Interviewer: A tyrosine sits beside a proline in a loop of our target, the DUF1934 domain-containing protein from Ruminococcus, and an antibody Fv is modelled against the site around it.

The target sequence is: MESVLITMKTRQITPDGDEETELMTTGTCEMRDDTLQLSYEDTDATGFAGSTTTIQVANESLVTILRTGTANSNLTLETGRKHFCLYQTPYGAMTIGVQAKRLLCELEESSGSVEMEYIIDMNANFLSENTITIHWKRQEPQENTKGTK

The starting heavy and light chains, each numbered sequentially, are: VH: EVQLVESGGGLVQPGGSLRLSCAASGFTLSRHGMNWVRQAPGKGLEWVGEILDIYMDGTTHYAESVKGRFTISRDDSKNSLYLQMNSLKTEDTAVYYCARDNLKYNRLFGPRLGIGPWGQGTTVTVSS VL: DIVMTQTPLSLSVTPGQPASISCKSSQSVIFRGSRNFLNWVLQKPGQSPQRLIYEASNRASGVPDRFSGSGSGTDFTLKISRVEAEDVGVYYCMQDLTGHTFGQGTKLEIK

Structure prediction before any mutation:
């Protein structure tokens, strides 16, 4: 397990326009048997403070995004195959369909990235087209201090 | 720019009917939950009812005080929300607001709920 | 129905001083986990209501950071660290877990 700096950029496109977000956080990275695991604590900025998000990338073709804690969800992204998850709301259950259009994974010695393009529907109705870019880099101590902590 | 504009208020006798409209601009109304909320003179806010988004098949729910008398609907072609009020009572006298639920599905963060933005309101007076 | 009870119903505050408003629900407003379906809404004099806080602690866009929400389950608090003249109005808590239910409102006035 290694400490990493994680940068996530998201874009969501709907008939009503698009929305972009950027998040930087620290987390952990672990590689086992061609499966990458990134984990980080959610914050008020993500809207899920008290949760942990875990992203698993298997065989550069399957991405699982698991959130546990104050919020719970499990998304699976795979090109060529539509996946479903059940999302409970006070108004009833929603079936979320996820179809990855493109997954691009680049792994290097001390860093890596995953880019995911996917379509979400809810109860069989188109919701959005989405892009998530996750970039991580091994966190190293600064050799010279910038003056603040 | 997101806007909600209510209209159709007026004076009506007890037992009468009235139809309120809420015109939406800057967003696709059917992709959001929509609410009617009222405020009687000198009183606080009271939820009247809701219509859920198309992902929840436009299911409606009502406060007990109006159930069976009021009907919420929408017209996607006009991007408009409606409140049909029947069998009106003097206690239905209020300013009626429409308000949008803010349901977001982006950023890996899942949906969030919250009420707003709100329209400016339209006044309904039920008196004999 | 979930009943929302606010205290106090009226509050007079000297500018620059803090203010605190309590909201209690008759039932927990947590849905599956710890997400609280609790909102704060402000209605300024002569205006439509406006969103202030959602999910107990998140400020809506454009809301100054002197506003903060806290609490969980059945007990919630809205705090204003330093009241300003533009903060006058009626503050409502509202649950949106099952249907929607507003508190009675708390009128904030400046002394």
């Amino acid at each position: 397990m290694e400490s990493v700096l994680i940068t996530m950029k998201t874009r969501q496109i709907t008939p009503d326009g698009d929305e972009e977000t950027e998040l930087m956080t620290t987390g952990t990275c672990e590689m086992r048997d061609d499966t990458l695991q990134l984990s980080y604590e959610d914050t008020d900025a993500t809207g899920f403070a008290g949760s942990t998000t875990t992203i698993q990338v298997a065989n550069e073709s399957l991405v699982t995004i698991l959130r546990t804690g104050t919020a719970n969800s499990n998304l699976t992204l795979e090109t060529g195959r539509k996946h479903f998850c059940l999302y409970q709301t006070p108004y009833g259950a929603m079936t979320i369909g996820v179809q990855a259009k493109r997954l691009l994974c680049e792994l290097e010695e001390s860093s890596g990235s995953v880019e995911m393009e996917y379509i979400i529907d809810m109860n069989a109705n188109f919701l959005s087209e989405n892009t998530i870019t996750i970039h991580w880099k091994r966190q190293e101590p600064q050799e010279n201090t910038k003056g603040t902590k | 720019e997101v806007q909600l504009v209510e209209s159709g208020g007026g004076l009506v006798q007890p037992g009468g009917s009235l139809r309120l409209s809420c015109a939406a601009s800057g967003f696709t109304l059917s992709r959001h939950g929509m609410n009617w909320v009222r405020q009687a003179p000198g009183k606080g806010l009271e939820w009247v009812g809701e219509i859920l988004d198309i992902y929840m098949d436009g299911t409606t729910h009502y406060a007990e005080s109006v159930k069976g008398r009021f009907t919420i609907s929408r017209d996607d072609s006009k991007n408009s929300l409606y409140l049909q009020m029947n069998s009106l009572k003097t206690e239905d006298t209020a300013v009626y607001y429409c308000a949008r639920d803010n349901l977001k599905y982006n950023r890996l963060f899942g949906p969030r709920l919250g009420i707003g933005p709100w329209g400016q309101g339209t006044t309904v007076t039920v008196s004999s | 129905d979930i009943v929302m009870t606010q205290t106090p119903l009226s509050l007079s505050v000297t500018p620059g001083q803090p203010a605190s408003i309590s909201c209690k629900s008759s039932q927990s407003v947590i849905f599956r986990g710890s997400r609280n379906f609790l909102n704060w809404v402000l209605q300024k004099p002569g205006q439509s209501p406006q969103r202030l806080i959602y999910e107990a602690s998140n400020r809506a866009s454009g809301v100054p950071d002197r506003f903060s929400g806290s609490g969980s389950g059945t007990d919630f608090t809205l705090k204003i660290s330093r009241v300003e003249a533009e903060d006058v109005g009626v503050y409502y808590c509202m649950q949106d877990l099952t249907g929607h239910t507003f508190g009675q409102g708390t009128k904030l006035e400046i002394k």

What kind of evidence do we have?

Designer: Every structure and every effect on binding comes from a computational prediction of the complex, and none is measured.

Interviewer: What does heavy Ile54→Tyr do in CDR-H2?

Designer: Predicted binding is essentially unchanged, so the starting design remains the parent, the best so far and the basis for the next variant. Tyrosine rests against target Asn125, which isoleucine only grazes. The pose shifts, adding contacts with target Glu19 and Tyr87 but costing hydrogen bonds to Asp16 and Asn123, and these effects may cancel.

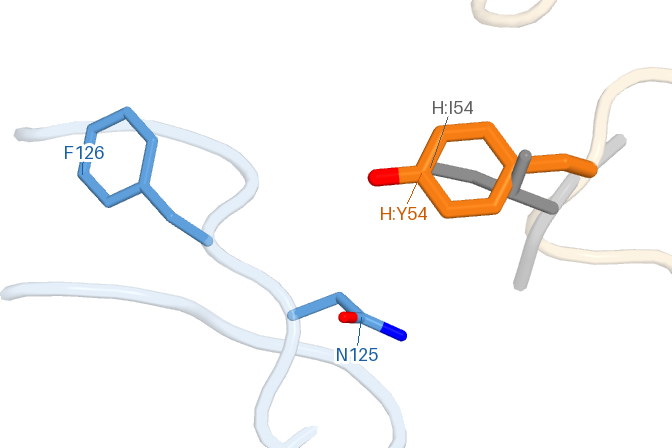
Heavy Ile54→Tyr beside target Asn125 and Phe126, with the old side chain gray, the new one orange and target residues blue. Dashes in these pictures mark polar contacts in a single prediction; the text counts only contacts that most of the models share.

Interviewer: And light Leu97→Phe, in CDR-L3?

Designer: Predicted binding is weaker. Leucine lies against target Pro90, whereas phenylalanine hardly reaches it. The rigid ring apparently fits this spot less well than the branched side chain, which stays.

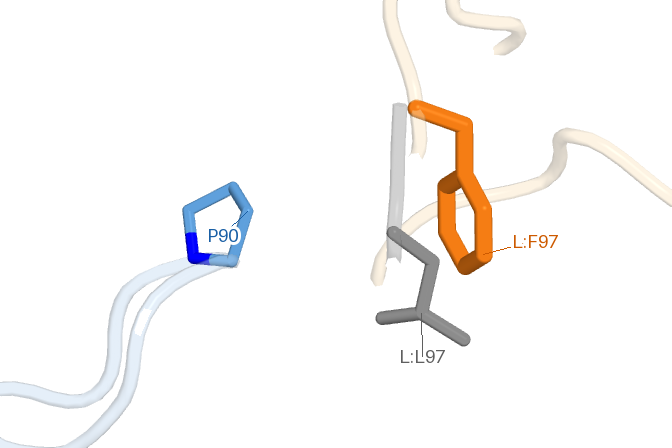
Light Leu97→Phe beside target Pro90.

Interviewer: What about heavy Phe109→Leu in CDR-H3, with light Phe31→Leu and Phe37→Pro in CDR-L1?

Designer: The modelled interface deteriorates. Heavy 109 trades target Phe48 for Tyr87. Light 31 keeps target Pro90 but loses Gln88 and Thr89, and light 37 lets go of Pro90. The rings probably cover this surface better, though no single change can be blamed.

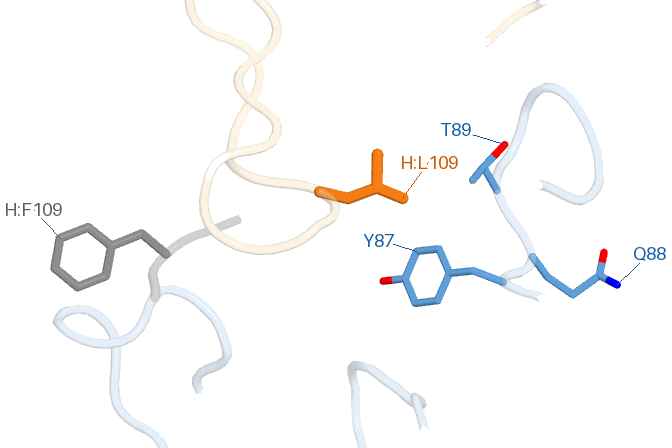
Heavy Phe109→Leu near target Tyr87, Gln88 and Thr89, with the old binder superimposed on the new pose.

Interviewer: How does light Arg32→Gln fare in CDR-L1?

Designer: It is a predicted gain and becomes the parent. Arginine lies against target Gln88, while glutamine, in a shifted pose, meets Phe48 and Ala71. Heavy Asp101 and Leu103 now engage target Tyr91, although light Leu97 leaves target Pro90. Removing the long, charged side chain may let the antibody settle more closely.

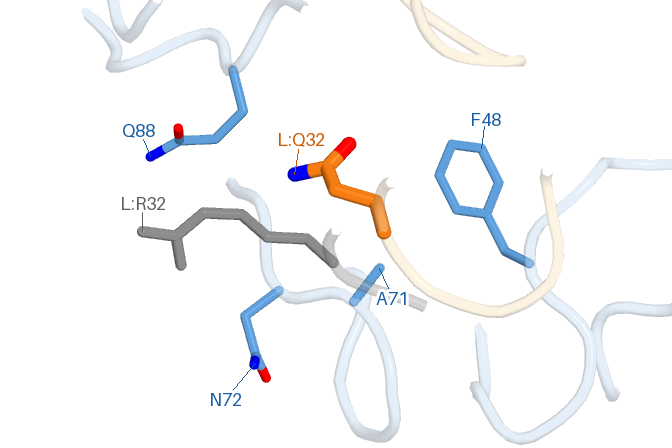
Light Arg32→Gln near target Phe48, Ala71 and Gln88, with the old binder superimposed on the new pose.

Interviewer: What do heavy Arg31→Trp in CDR-H1, heavy Leu103→Phe in CDR-H3 and light Arg35→Phe in CDR-L1 do?

Designer: They bring a large predicted loss, so the parent stands. The complex cannot be placed reliably, leaving the new contacts unknown. In the parent, heavy Arg31 lies against target Pro15, forms a salt bridge with Asp16 and hydrogen-bonds to the backbone of Phe126 and Leu127, a network tryptophan cannot reproduce. Heavy Leu103 covers target Pro90 and Tyr91, and light Arg35 meets target Gly47, so any of the three changes may contribute.

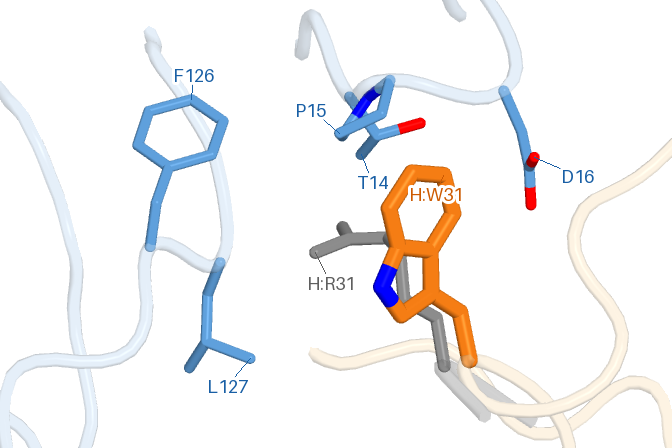
Heavy Arg31→Trp with target Pro15, Asp16, Phe126 and Leu127.

Interviewer: Suppose we combine heavy Arg107→Glu and Pro111→Leu in CDR-H3 with light Asp96→Val in CDR-L3?

Designer: Predicted binding is stronger, and all three carry forward. Heavy 107 keeps target Leu75, exchanges Tyr87 and Ile96 for Tyr118 and Ile120, and hydrogen-bonds to Tyr118. Heavy Leu111 adds target Thr89 to the proline's contacts with Tyr87 and Pro90. Light 96 goes from brushing target Pro90 to no stable contact. Elsewhere, light Leu97 regains that proline, while heavy Asp101 and Leu103 release target Tyr91. A less constrained CDR-H3 may fit better, but the credit belongs to the set.

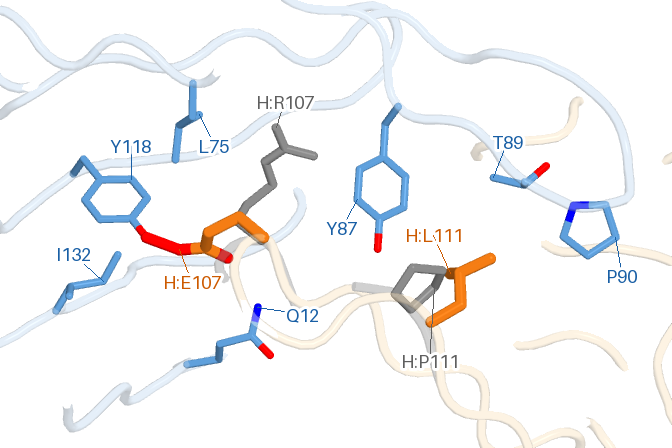
Heavy Arg107→Glu and Pro111→Leu among target Leu75, Tyr87, Thr89, Pro90 and Tyr118.

Interviewer: What happens with heavy Phe27→Leu and Arg31→Lys in CDR-H1, plus heavy Phe109→Met?

Designer: Predicted binding is reduced. Either residue at heavy 27 only grazes target Asp16. Lysine keeps the charge but loses the salt bridge and backbone bonds, suggesting that arginine's forked tip matters. Methionine retains target Thr21 and Thr46 but misses Thr10 and Leu23, which the ring reaches.

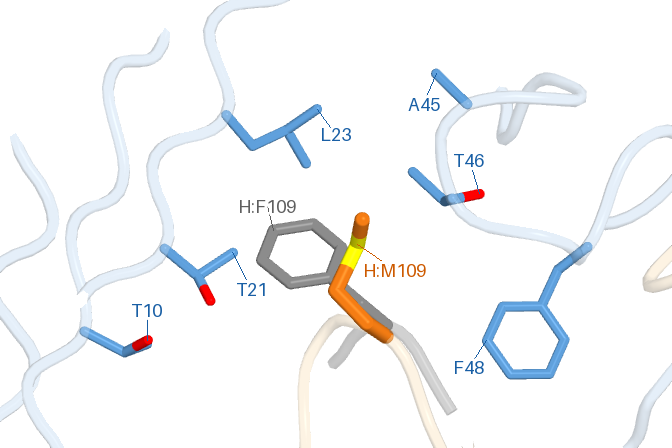
Heavy Phe109→Met near target Thr10, Thr21, Leu23 and Thr46.

Interviewer: And heavy Arg31→Asn alone?

Designer: That is computed to be unfavorable. Asparagine makes no lasting contact, presumably being too short to span target Asp16 and the backbone of Phe126 and Leu127. Here the loss traces to one position.

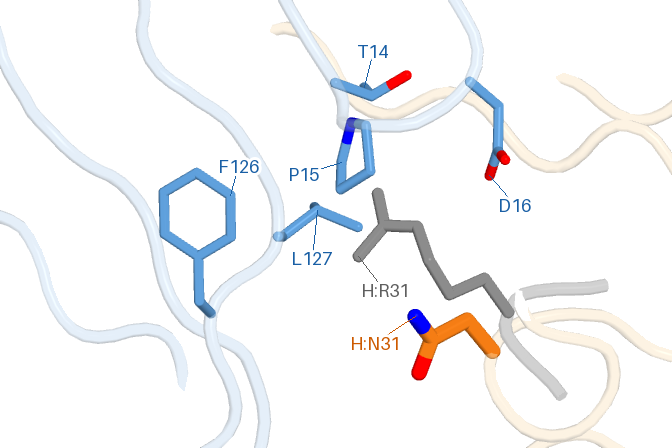
Heavy Arg31→Asn with target Pro15, Asp16, Phe126 and Leu127.

Interviewer: How about heavy Met56→Leu in CDR-H2, with heavy Asn106→Gln and Glu107→Ile in CDR-H3?

Designer: The modelled interface improves, making this variant the parent. Heavy Ile107 gives up the hydrogen bond to target Tyr118 but nestles among Leu75, Tyr118 and Ile132, with its backbone bonded to Arg67. That largely nonpolar patch plausibly suits it better than a charge. Heavy 106 keeps its backbone bond to target Tyr87, and heavy 56 keeps target Tyr91 and Met94 while losing Thr89. Heavy Gly110 gains a backbone bond to target Thr46. The individual contributions remain unresolved.

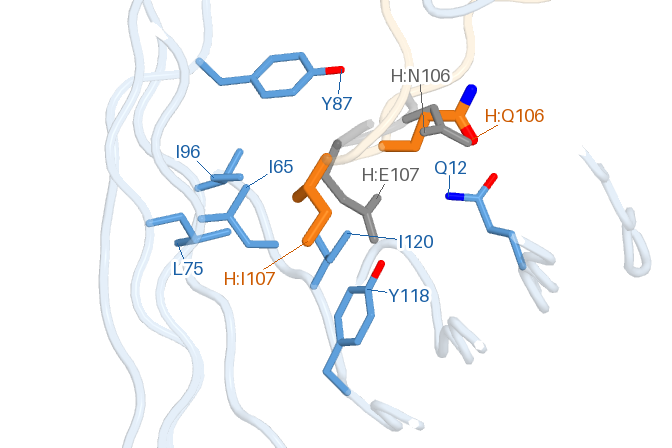
Heavy Glu107→Ile and Asn106→Gln among target Gln12, Leu75, Tyr87 and Tyr118.

Interviewer: What does light Gln32→Tyr do?

Designer: Predicted binding stays about level, and glutamine is retained. Tyrosine leaves target Phe48 for Ala71 and Gln88 and hydrogen-bonds to the Asn72 backbone. This position seems to accept quite different uncharged polar side chains.

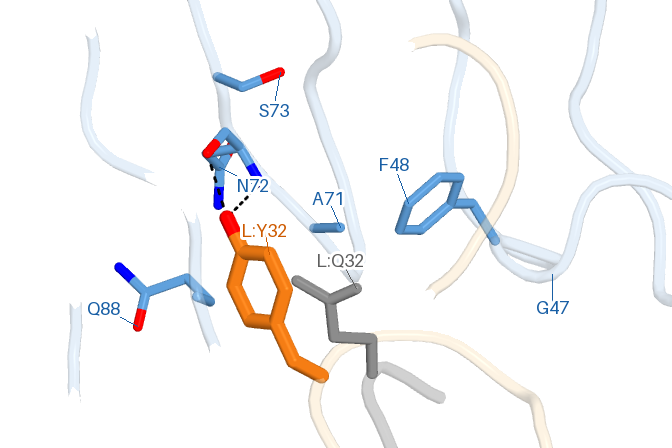
Light Gln32→Tyr near target Phe48, Ala71, Asn72 and Gln88.

Interviewer: Consider heavy Thr28→Arg in CDR-H1, with heavy Ile107→Phe and Leu111→Ala.

Designer: Together they give a predicted loss. Arginine reaches target Pro15 but lacks threonine's side-chain bond to Asp16. Phenylalanine keeps target Leu75 but leaves Tyr118 and Ile132 for Ile65, Ser73 and Cys85. Alanine bonds to target Tyr87 through its backbone, yet seems too small to replace leucine's packing against Tyr87 and Thr89.

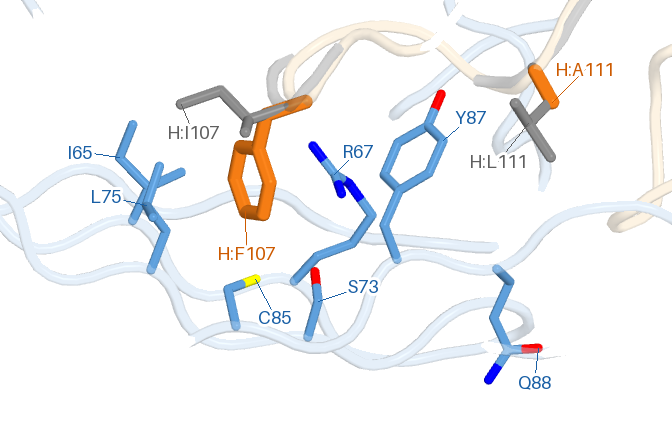
Heavy Ile107→Phe and Leu111→Ala among target Ile65, Ser73, Leu75, Cys85 and Tyr87.

Interviewer: What of heavy Arg31→Val, with light Gly33→Phe in CDR-L1 and light Leu97→Trp?

Designer: Predicted binding is much weaker. Valine touches target Asn125 in place of the arginine network, and heavy Thr28 and His32 also lose their bonds to target Asp16. Light Phe33 reaches target Phe48 and Ala71, where glycine skims Ala49 and Thr70, and light 97 stays on target Pro90. The added packing apparently cannot offset the lost polar bonds.

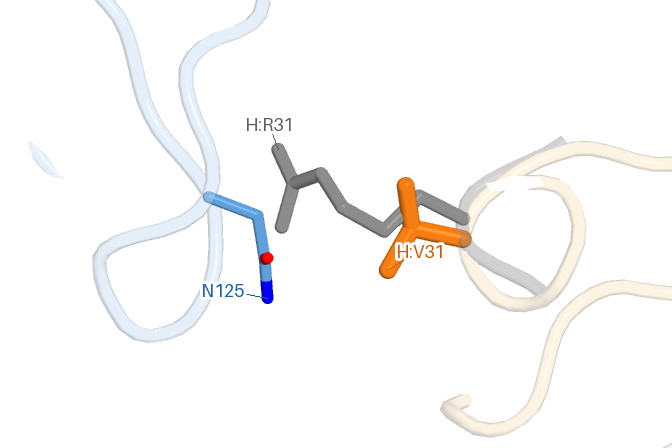
Heavy Arg31→Val near target Asn125, with the old binder superimposed on the new pose.

Interviewer: And heavy Arg31→Asn, Ile107→Pro and Leu111→Pro together?

Designer: The modelled interface deteriorates. Asparagine only brushes target Pro15 and Asp16. Heavy Pro107 stays in the nonpolar patch, swapping target Ile132 for Ile120, while heavy Pro111 keeps target Tyr87 but loses Thr89. The asparagine is computed to be unfavorable alone, so the prolines' share is unclear.

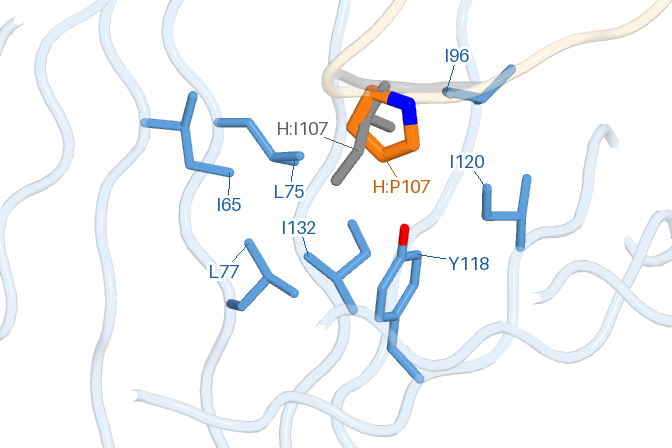
Heavy Ile107→Pro among target Leu75, Tyr118, Ile120 and Ile132.

Interviewer: What if heavy Arg31→Asn comes with heavy Gln106→Phe and Gly110→Phe?

Designer: Predicted binding is sharply reduced. Both CDR-H3 positions keep their backbone bonds and add packing, heavy 106 against target Thr10 and Gln12, and heavy 110 against target Phe48, Tyr87, Thr89 and Pro90. However, the arginine network disappears, heavy Glu50 and His61 lose target Tyr91, and heavy Leu111 loses target Tyr87. The rings may displace useful neighbors.

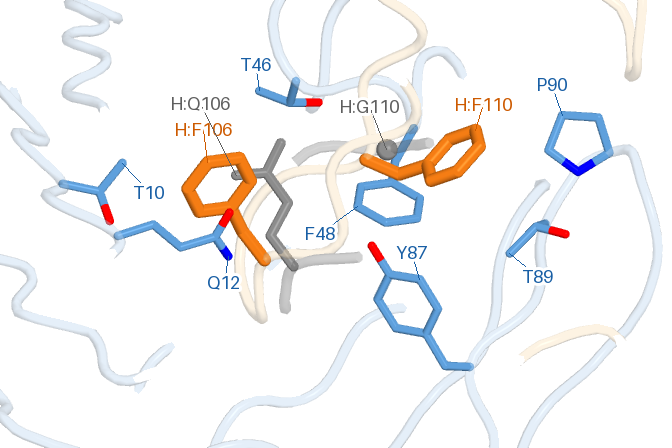
Heavy Gly110→Phe and Gln106→Phe among target Thr10, Gln12, Thr46, Phe48 and Tyr87.

Interviewer: Which design comes out best overall?

Designer: The one with heavy Leu56, Gln106, Ile107 and Leu111 and light Gln32 and Val96. Its predicted binding is far stronger than the start's, and its interface is modelled with confidence.

Its sequences are: VH: EVQLVESGGGLVQPGGSLRLSCAASGFTLSRHGMNWVRQAPGKGLEWVGEILDIYLDGTTHYAESVKGRFTISRDDSKNSLYLQMNSLKTEDTAVYYCARDNLKYQILFGLRLGIGPWGQGTTVTVSS VL: DIVMTQTPLSLSVTPGQPASISCKSSQSVIFQGSRNFLNWVLQKPGQSPQRLIYEASNRASGVPDRFSGSGSGTDFTLKISRVEAEDVGVYYCMQVLTGHTFGQGTKLEIK

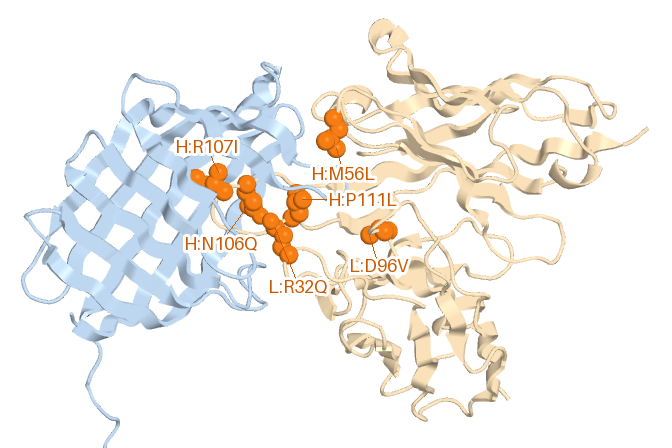
The final complex, with the target pale blue, the binder pale orange and side chains that differ from the start as orange spheres.

Interviewer: So what does this target want from a binder?

Designer: The predictions favor arginine at heavy 31, linking target Asp16 to the Phe126 and Leu127 backbone, supported by heavy Thr28 and His32. In CDR-H3 they favor nonpolar side chains, though the evidence comes from combined changes: isoleucine at 107 against target Leu75, Tyr118 and Ile132, phenylalanine at 109 against target Thr10 and Leu23, and leucine at 111 against target Tyr87 and Thr89. The target's Pro90 and Tyr91 are enclosed by light Phe31, Phe37 and Leu97 and heavy Leu52 and Leu56, and at light 32 an uncharged side chain is favored over arginine. The predictions argue against replacing heavy Arg31, shrinking the contacting phenylalanines, or adding rings at light 97 or in CDR-H3 merely to touch more surface.